User: The target is an IS66 family transposase from Lacrimispora, possibly just one domain: MAKERSDDLKVAGCWSHARRRFAEIVKASEKNGPSTPGQKVAAEAVKRIAAIYHVDHMYEKSSDEERLDHRKNSVKPLVDAYFEWVKEYASKTGLDKSSKLAGALNYSLHQKQFLRVFLEDPEIPLDNNDAERSVR

The starting binder is a nanobody, numbered sequentially along its chain: QVQLVESGGGLVQAGGSLRLSCAASGYTSSIFLMGWYRQAPGKERELVAGIFLDYGSTYYADSVKGRFTISRDNAKNTVYLQMNSLKPEDTAVYYCAADVLTYTIKRYWGQGTQVTVSS

Folding the sequences together gives this model.
Amino acid sequence: MAKERSDDLKVAGCWSHARRRFAEIVKASEKNGPSTPGQKVAAEAVKRIAAIYHVDHMYEKSSDEERLDHRKNSVKPLVDAYFEWVKEYASKTGLDKSSKLAGALNYSLHQKQFLRVFLEDPEIPLDNNDAERSVR
Amino acid sequence: QVQLVESGGGLVQAGGSLRLSCAASGYTSSIFLMGWYRQAPGKERELVAGIFLDYGSTYYADSVKGRFTISRDNAKNTVYLQMNSLKPEDTAVYYCAADVLTYTIKRYWGQGTQVTVSS
């Protein structure tokens, strides 16, 4: 609530920000792909977010009613699984709390309520590249 | 480097069935998503169906739900699209796609296979 007023909703529901936190960790790997345990965890997060994008975008040209139905029946299970997965890794005792990985996991957990808003509102895009540039 | 080879396209009468296959080769261990797209003349390419290889979850466009089924073999290298109750509006070139994650996501495309549904 207060954060929405202070940030003019720029942070709310932006899956591109959540994905970027992990993508930066994956991008730091060798060109042969993730090699460290932390890079592999970040890669899994990137794959999970890509799945959410892919499924949601199948219906982006559909009616609002069809999009909402699709979001509740097909997208929501992926979103729920994502947050359960993130919660599991963020709570591991071996996780360095100062690491970029811990920061990326905790960003998603702290923003969970805003990241889930699109599931209830077909007008809210998942891939909101204009979220930081637009007052909607 | 991933190569995708589609097969199974052809001419079929409305109400008929076809089964498309897509065999992946090369660096297949990093593929996490495979799917089918189609493009009719004068239209944009559209996603038809997808399968997430790690989870086995499948997804369909509304226009094909209940008629088309995507599946894969146990080896994860081949995906299939079973197309039943075909309609003339299903006429298109069908493309297989695979998404690979290394340090970035890259999508590979097959050459396409023509499906023509006559009334």

Where does it sit?

Advisor: On a mostly helical surface, where the target's Lys47, Ala50, Ala51, His54, Val55 and Met58 meet the binder's CDR loops and some framework. Every structure and binding outcome here is computed, not measured.

User: I'm planning to introduce Phe52Tyr. This CDR2 phenylalanine rests against the target's Ala51 and His54. What happens to binding?

Advisor: Predicted binding decreases, and the mutant has no reliable placement. The added hydroxyl may be too bulky or polar for this spot.

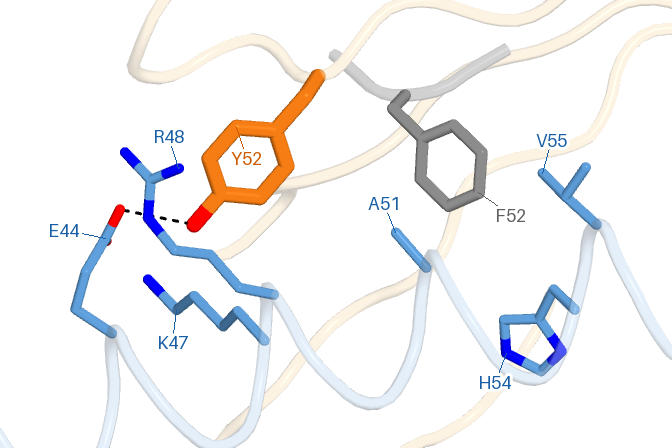
Phe52Tyr near the target's Ala51, His54 and Val55, with the old side chain gray, the new one orange and target residues blue. Dashes in these pictures mark polar contacts in a single prediction; only those that persist from model to model count as bonds in the text.

User: In CDR3, Tyr103 contacts the target's Lys31, and Ile105 grazes its Val46 and Ala50. After Tyr103Phe/Ile105Arg, does the binder bind more or less avidly?

Advisor: Far less avidly, the prediction says, with no dependable pose. Arginine may suit that nonpolar patch poorly, but the lost hydroxyl could also matter.

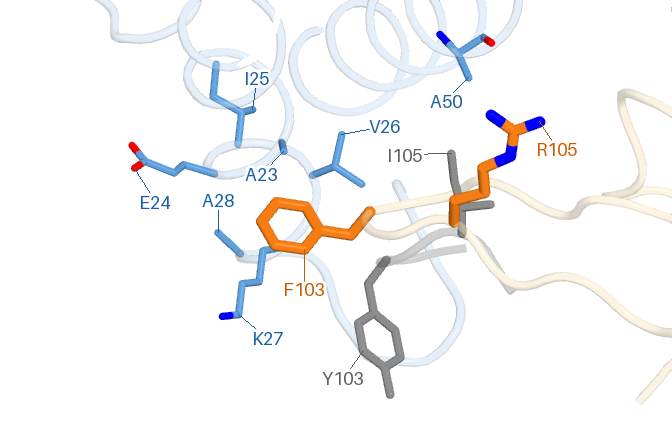
Tyr103Phe/Ile105Arg laid onto the earlier pose, near the target's Val26, Lys27 and Ala50.

User: Weaker or stronger: the binder with Phe32Asn? The CDR1 ring lies against the target's Lys47 and Ala50.

Advisor: Much weaker, as modelled, and its position becomes uncertain. A small polar amide probably cannot replace a ring covering alanine and lysine's hydrocarbon stem.

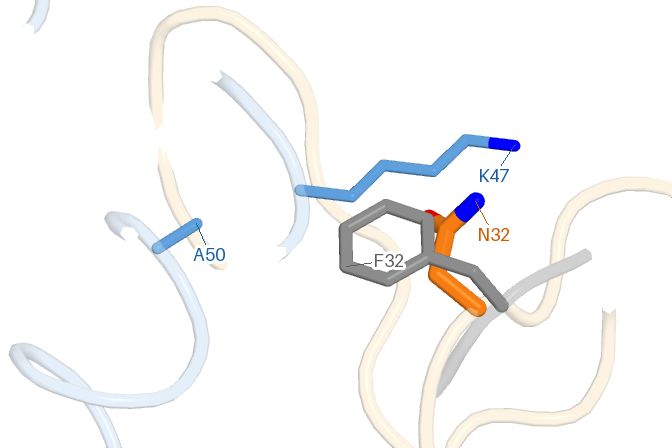
Phe32Asn beside the target's Lys47 and Ala50.

User: In CDR2, Gly50 has no steady contact, while Tyr59 covers the target's Val55, Met58 and Leu78. What does Gly50Arg/Tyr59Leu do to binding?

Advisor: Predicted binding drops sharply, without a trustworthy pose. Burying a charge or removing the broad ring could each be responsible. The starting sequence remains the working design.

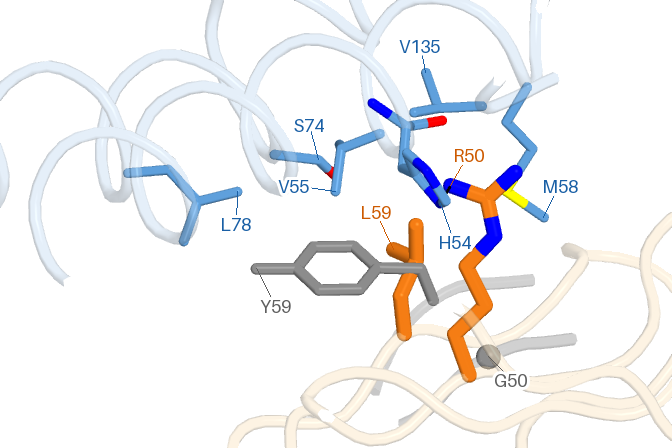
Gly50Arg/Tyr59Leu near the target's His54, Val55, Met58 and Leu78.

User: Neither Met34, in CDR1, nor Gly50 steadily touches the target. Does Met34Ser/Gly50Leu bind more or less avidly?

Advisor: Far more avidly, by prediction, so this becomes the working design. Ser34 makes no steady contact, but Leu50 meets the target's His54 and Val55, plausibly filling a gap. The binder's Asp99 gains a hydrogen bond to that histidine, while its Leu47 leaves the histidine and its Leu101 leaves the target's Val46. This mutant alone cannot divide the credit.

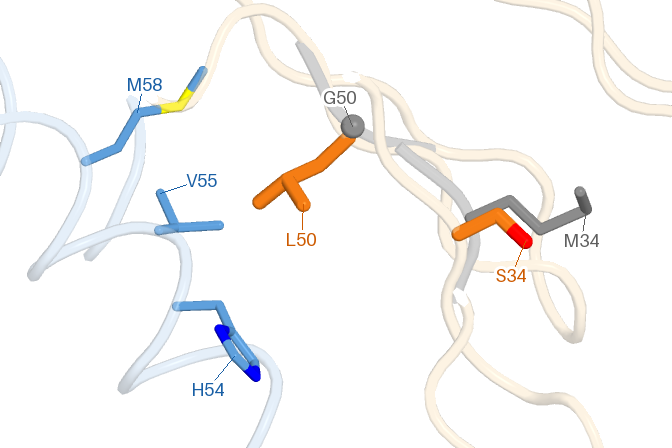
Met34Ser/Gly50Leu near the target's His54, Val55 and Met58.

User: Weaker or stronger with Leu50Gly/Arg107Glu? Besides those Leu50 contacts, Arg107 in CDR3 hydrogen-bonds to the target's His54.

Advisor: Weaker, in the prediction. Glu107 forms a salt bridge with the target's Arg136, but Gly50 has no steady partner, and the binder's Phe52 loses the target's Val55. The new charge pair apparently does not offset the losses.

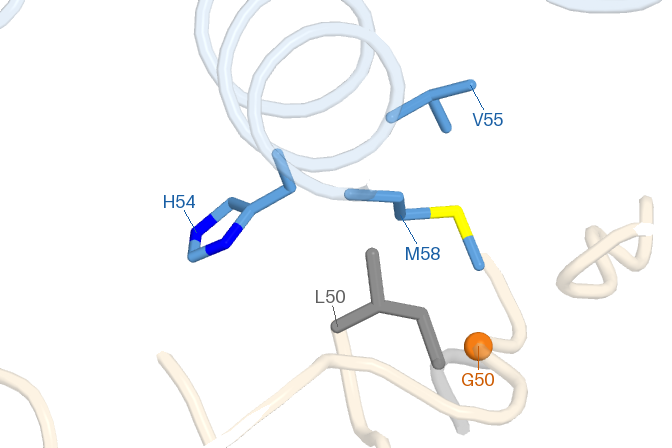
The Leu50Gly change beside the target's His54, Val55 and Met58.

User: I'm planning Ile105Val, where the isoleucine now leans on the target's Val46. What happens to binding?

Advisor: Predicted binding stays about level, so the working design stands. Valine only brushes the target's Arg19 and Val46, suggesting that the missing carbon contributes little.

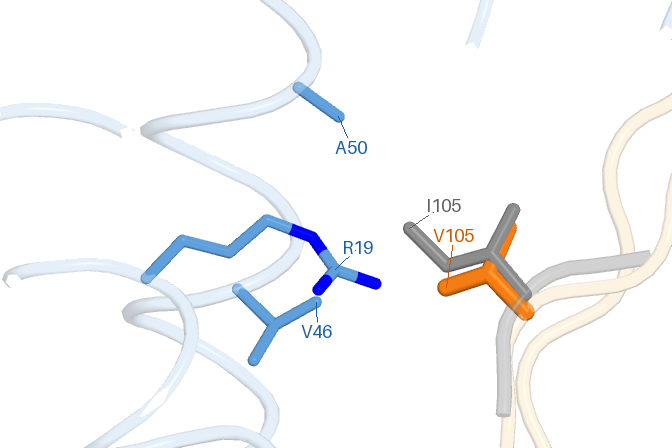
Ile105Val near the target's Arg19, Val46 and Ala50.

User: In CDR3, Leu101 touches the target's Ala43 and Lys47, and Thr102 skims its Val26 and the loop around Lys31. Does Leu101Met/Thr102Met bind more or less avidly?

Advisor: More avidly, as computed, and both changes enter the working design. Met101 keeps those contacts and adds the target's Val46, while Met102 still only skims. The binder's Tyr103 loses the target's Lys31. Methionine's flexible reach at 101 may explain the gain, though neither change is isolated.

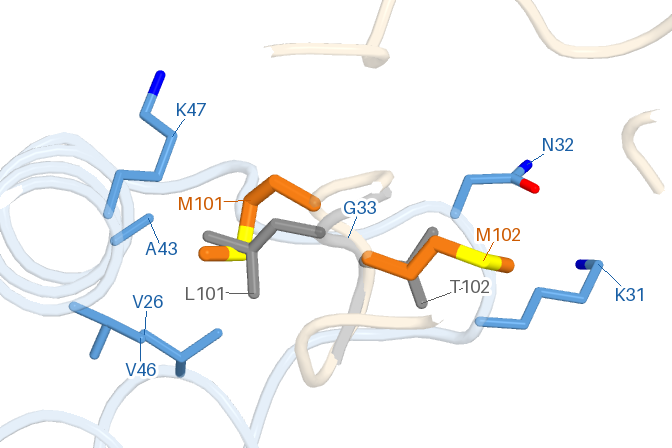
Leu101Met/Thr102Met near the target's Lys31, Ala43, Val46 and Lys47.

User: Weaker or stronger with Leu33Val/Tyr103Glu? Leu33, in CDR1, contacts the target's His54, and Tyr103 now lies against its Lys27.

Advisor: Much weaker by prediction, with no credible placement. Valine may fall short of the histidine, or glutamate may be a poor substitute for a ring, even near lysines.

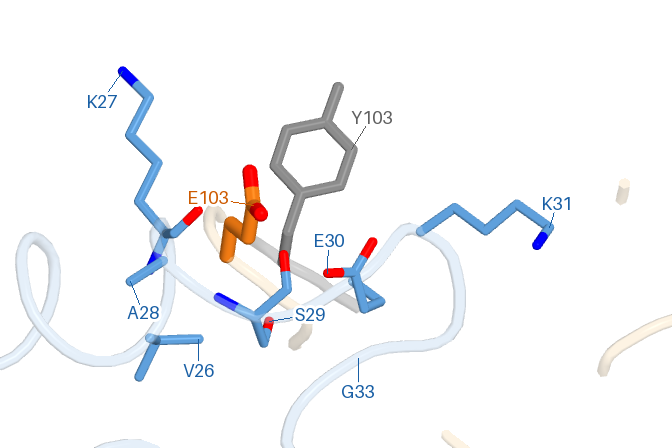
The Tyr103Glu change laid onto the earlier pose, near the target's Lys27, Glu30 and Lys31.

User: What happens to binding with Phe32Ala/Asp99Leu? Phe32 still covers the target's Lys47 and Ala50, and Asp99, in CDR3, hydrogen-bonds to its His54.

Advisor: Predicted binding falls steeply, and the pose is uncertain. Losing the ring could suffice, given Phe32Asn, but leucine also cannot make aspartate's hydrogen bond.

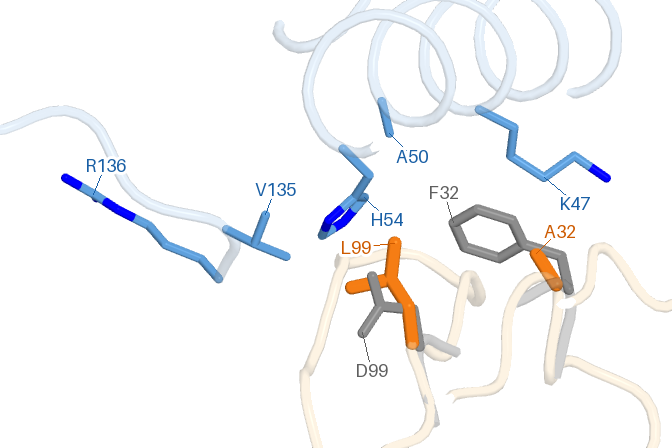
Phe32Ala/Asp99Leu laid onto the earlier pose, near the target's Lys47, Ala50 and His54.

User: Met102 lightly touches the target's Val26, Lys31, Gly33 and Pro34. After Met102Arg, is binding more or less avid?

Advisor: Less avid, according to the model. Arg102 hydrogen-bonds to the backbone of the target's Lys31, and the binder's Tyr103 regains that lysine. These contacts don't explain the decline, though positive charge near a lysine may be costly.

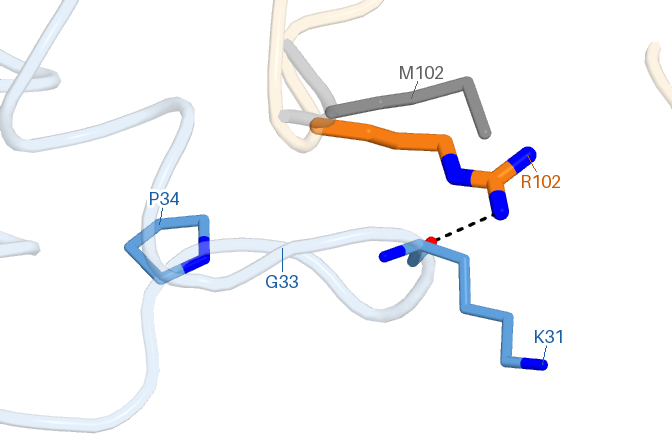
Met102Arg beside the target's Lys31, Gly33 and Pro34.

User: Weaker or stronger with Tyr59Met/Lys106Trp? The binder's Tyr59 now meets the target's Val55 and Ser74, while Lys106, in CDR3, has no steady contact.

Advisor: Far weaker, as predicted, with no settled pose. Both mutants lacking this tyrosine fare badly, hinting that its ring matters, but each carries another change.

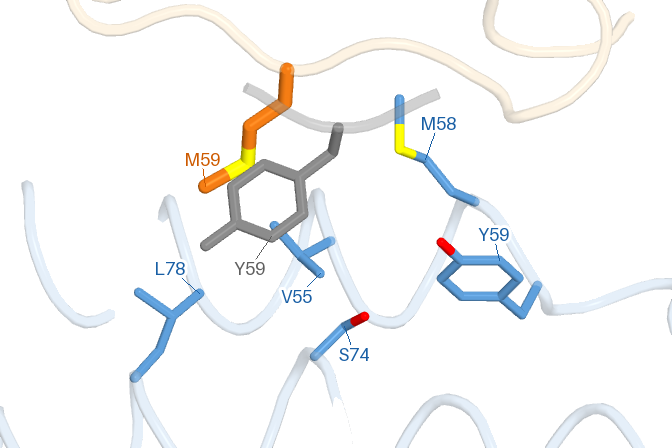
The Tyr59Met change near the target's Val55, Met58 and Ser74.

User: I'm planning Leu33Glu/Ile105Met. The old residues contact the target's His54 and Val46, respectively. What happens to binding?

Advisor: Predicted binding decreases greatly, and the binder shifts. Glu33 touches and hydrogen-bonds to the target's His54, while Met105 merely grazes its Arg19. The binder's Asp99 loses its bond to that histidine, and its Tyr55 loses hydrogen bonds to the target's Glu44 and Arg48. Glutamate may compete with Asp99, though methionine could also drive the shift.

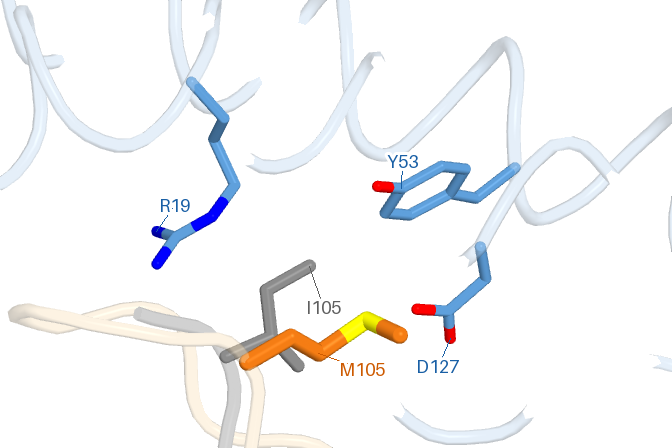
The Ile105Met change, with the old binder laid onto the new pose, near the target's Arg19, Tyr53 and Asp127.

User: Does Leu50Gly alone bind more or less avidly? Leu50 currently sits against the target's His54.

Advisor: Far less avidly, the model indicates. Glycine makes no steady contact, and although the binder's Leu47 returns to the histidine, its Asp99 loses the hydrogen bond there. This isolates Leu50's value: it likely fills space and steadies that pairing.

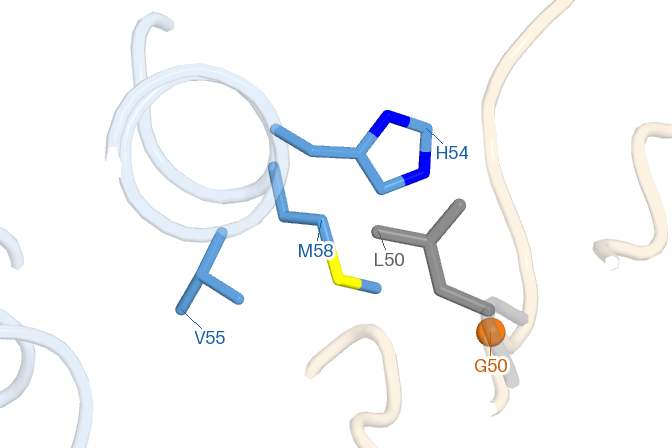
Leu50Gly beside the target's His54, Val55 and Met58.

User: Weaker or stronger with Phe52Ile? The ring now touches the target's Ala51 and Val55.

Advisor: Stronger, by prediction, making this the working design. Ile52 contacts the target's Ala51 and Leu78, and the binder's Leu33 also reaches that alanine, although its Tyr55 loses the hydrogen bond to the target's Glu44. Together with Phe52Tyr, this suggests a compact nonpolar side chain fits best.

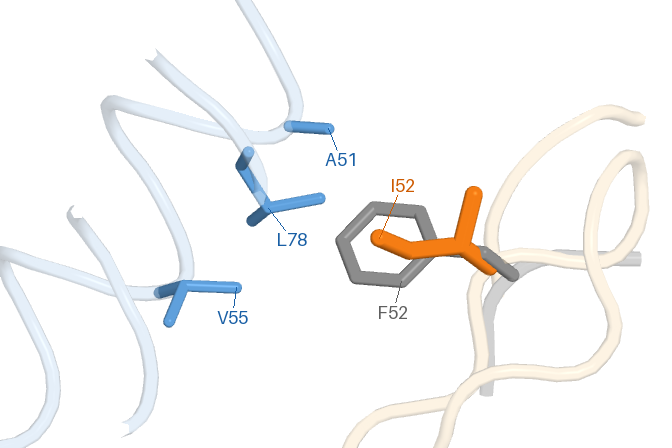
Phe52Ile near the target's Ala51, Val55 and Leu78.

User: Which design is best overall?

Advisor: The one carrying Met34Ser/Gly50Leu/Phe52Ile/Leu101Met/Thr102Met, predicted to bind far better than the start, with a confidently modelled interface: QVQLVESGGGLVQAGGSLRLSCAASGYTSSIFLSGWYRQAPGKERELVALIILDYGSTYYADSVKGRFTISRDNAKNTVYLQMNSLKPEDTAVYYCAADVMMYTIKRYWGQGTQVTVSS

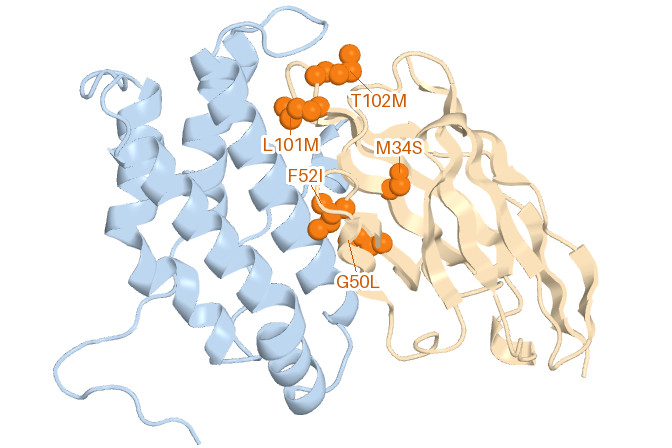
The final complex, with the target pale blue, the binder pale orange and side chains that differ from the start as orange spheres.

User: So what does this target want from a binder?

Advisor: The predictions favor nonpolar coverage of its helical face. Single changes give the clearest support: binder Phe32 over the target's Lys47 and Ala50, Leu50 against its His54 and Val55, and Ile52 against its Ala51 and Leu78.

Paired changes suggest, less firmly, keeping the binder's Leu33 beside the target's His54, Tyr59 over its Val55 and Met58, Met101 along its Ala43, Val46 and Lys47, and Tyr103 by its Lys31. Binder position 105 accepts isoleucine or valine.

The modelled polar anchors include binder Asp99 with target His54, binder Asp54 with target Lys47, and framework Glu44 with target Lys61. The last two are never varied.

The predictions disfavor small side chains at binder positions 32 and 50, tyrosine at 52 and arginine at 102. They also caution against trading nonpolar contacts for charges, since a new hydrogen bond or salt bridge can accompany weaker predicted binding.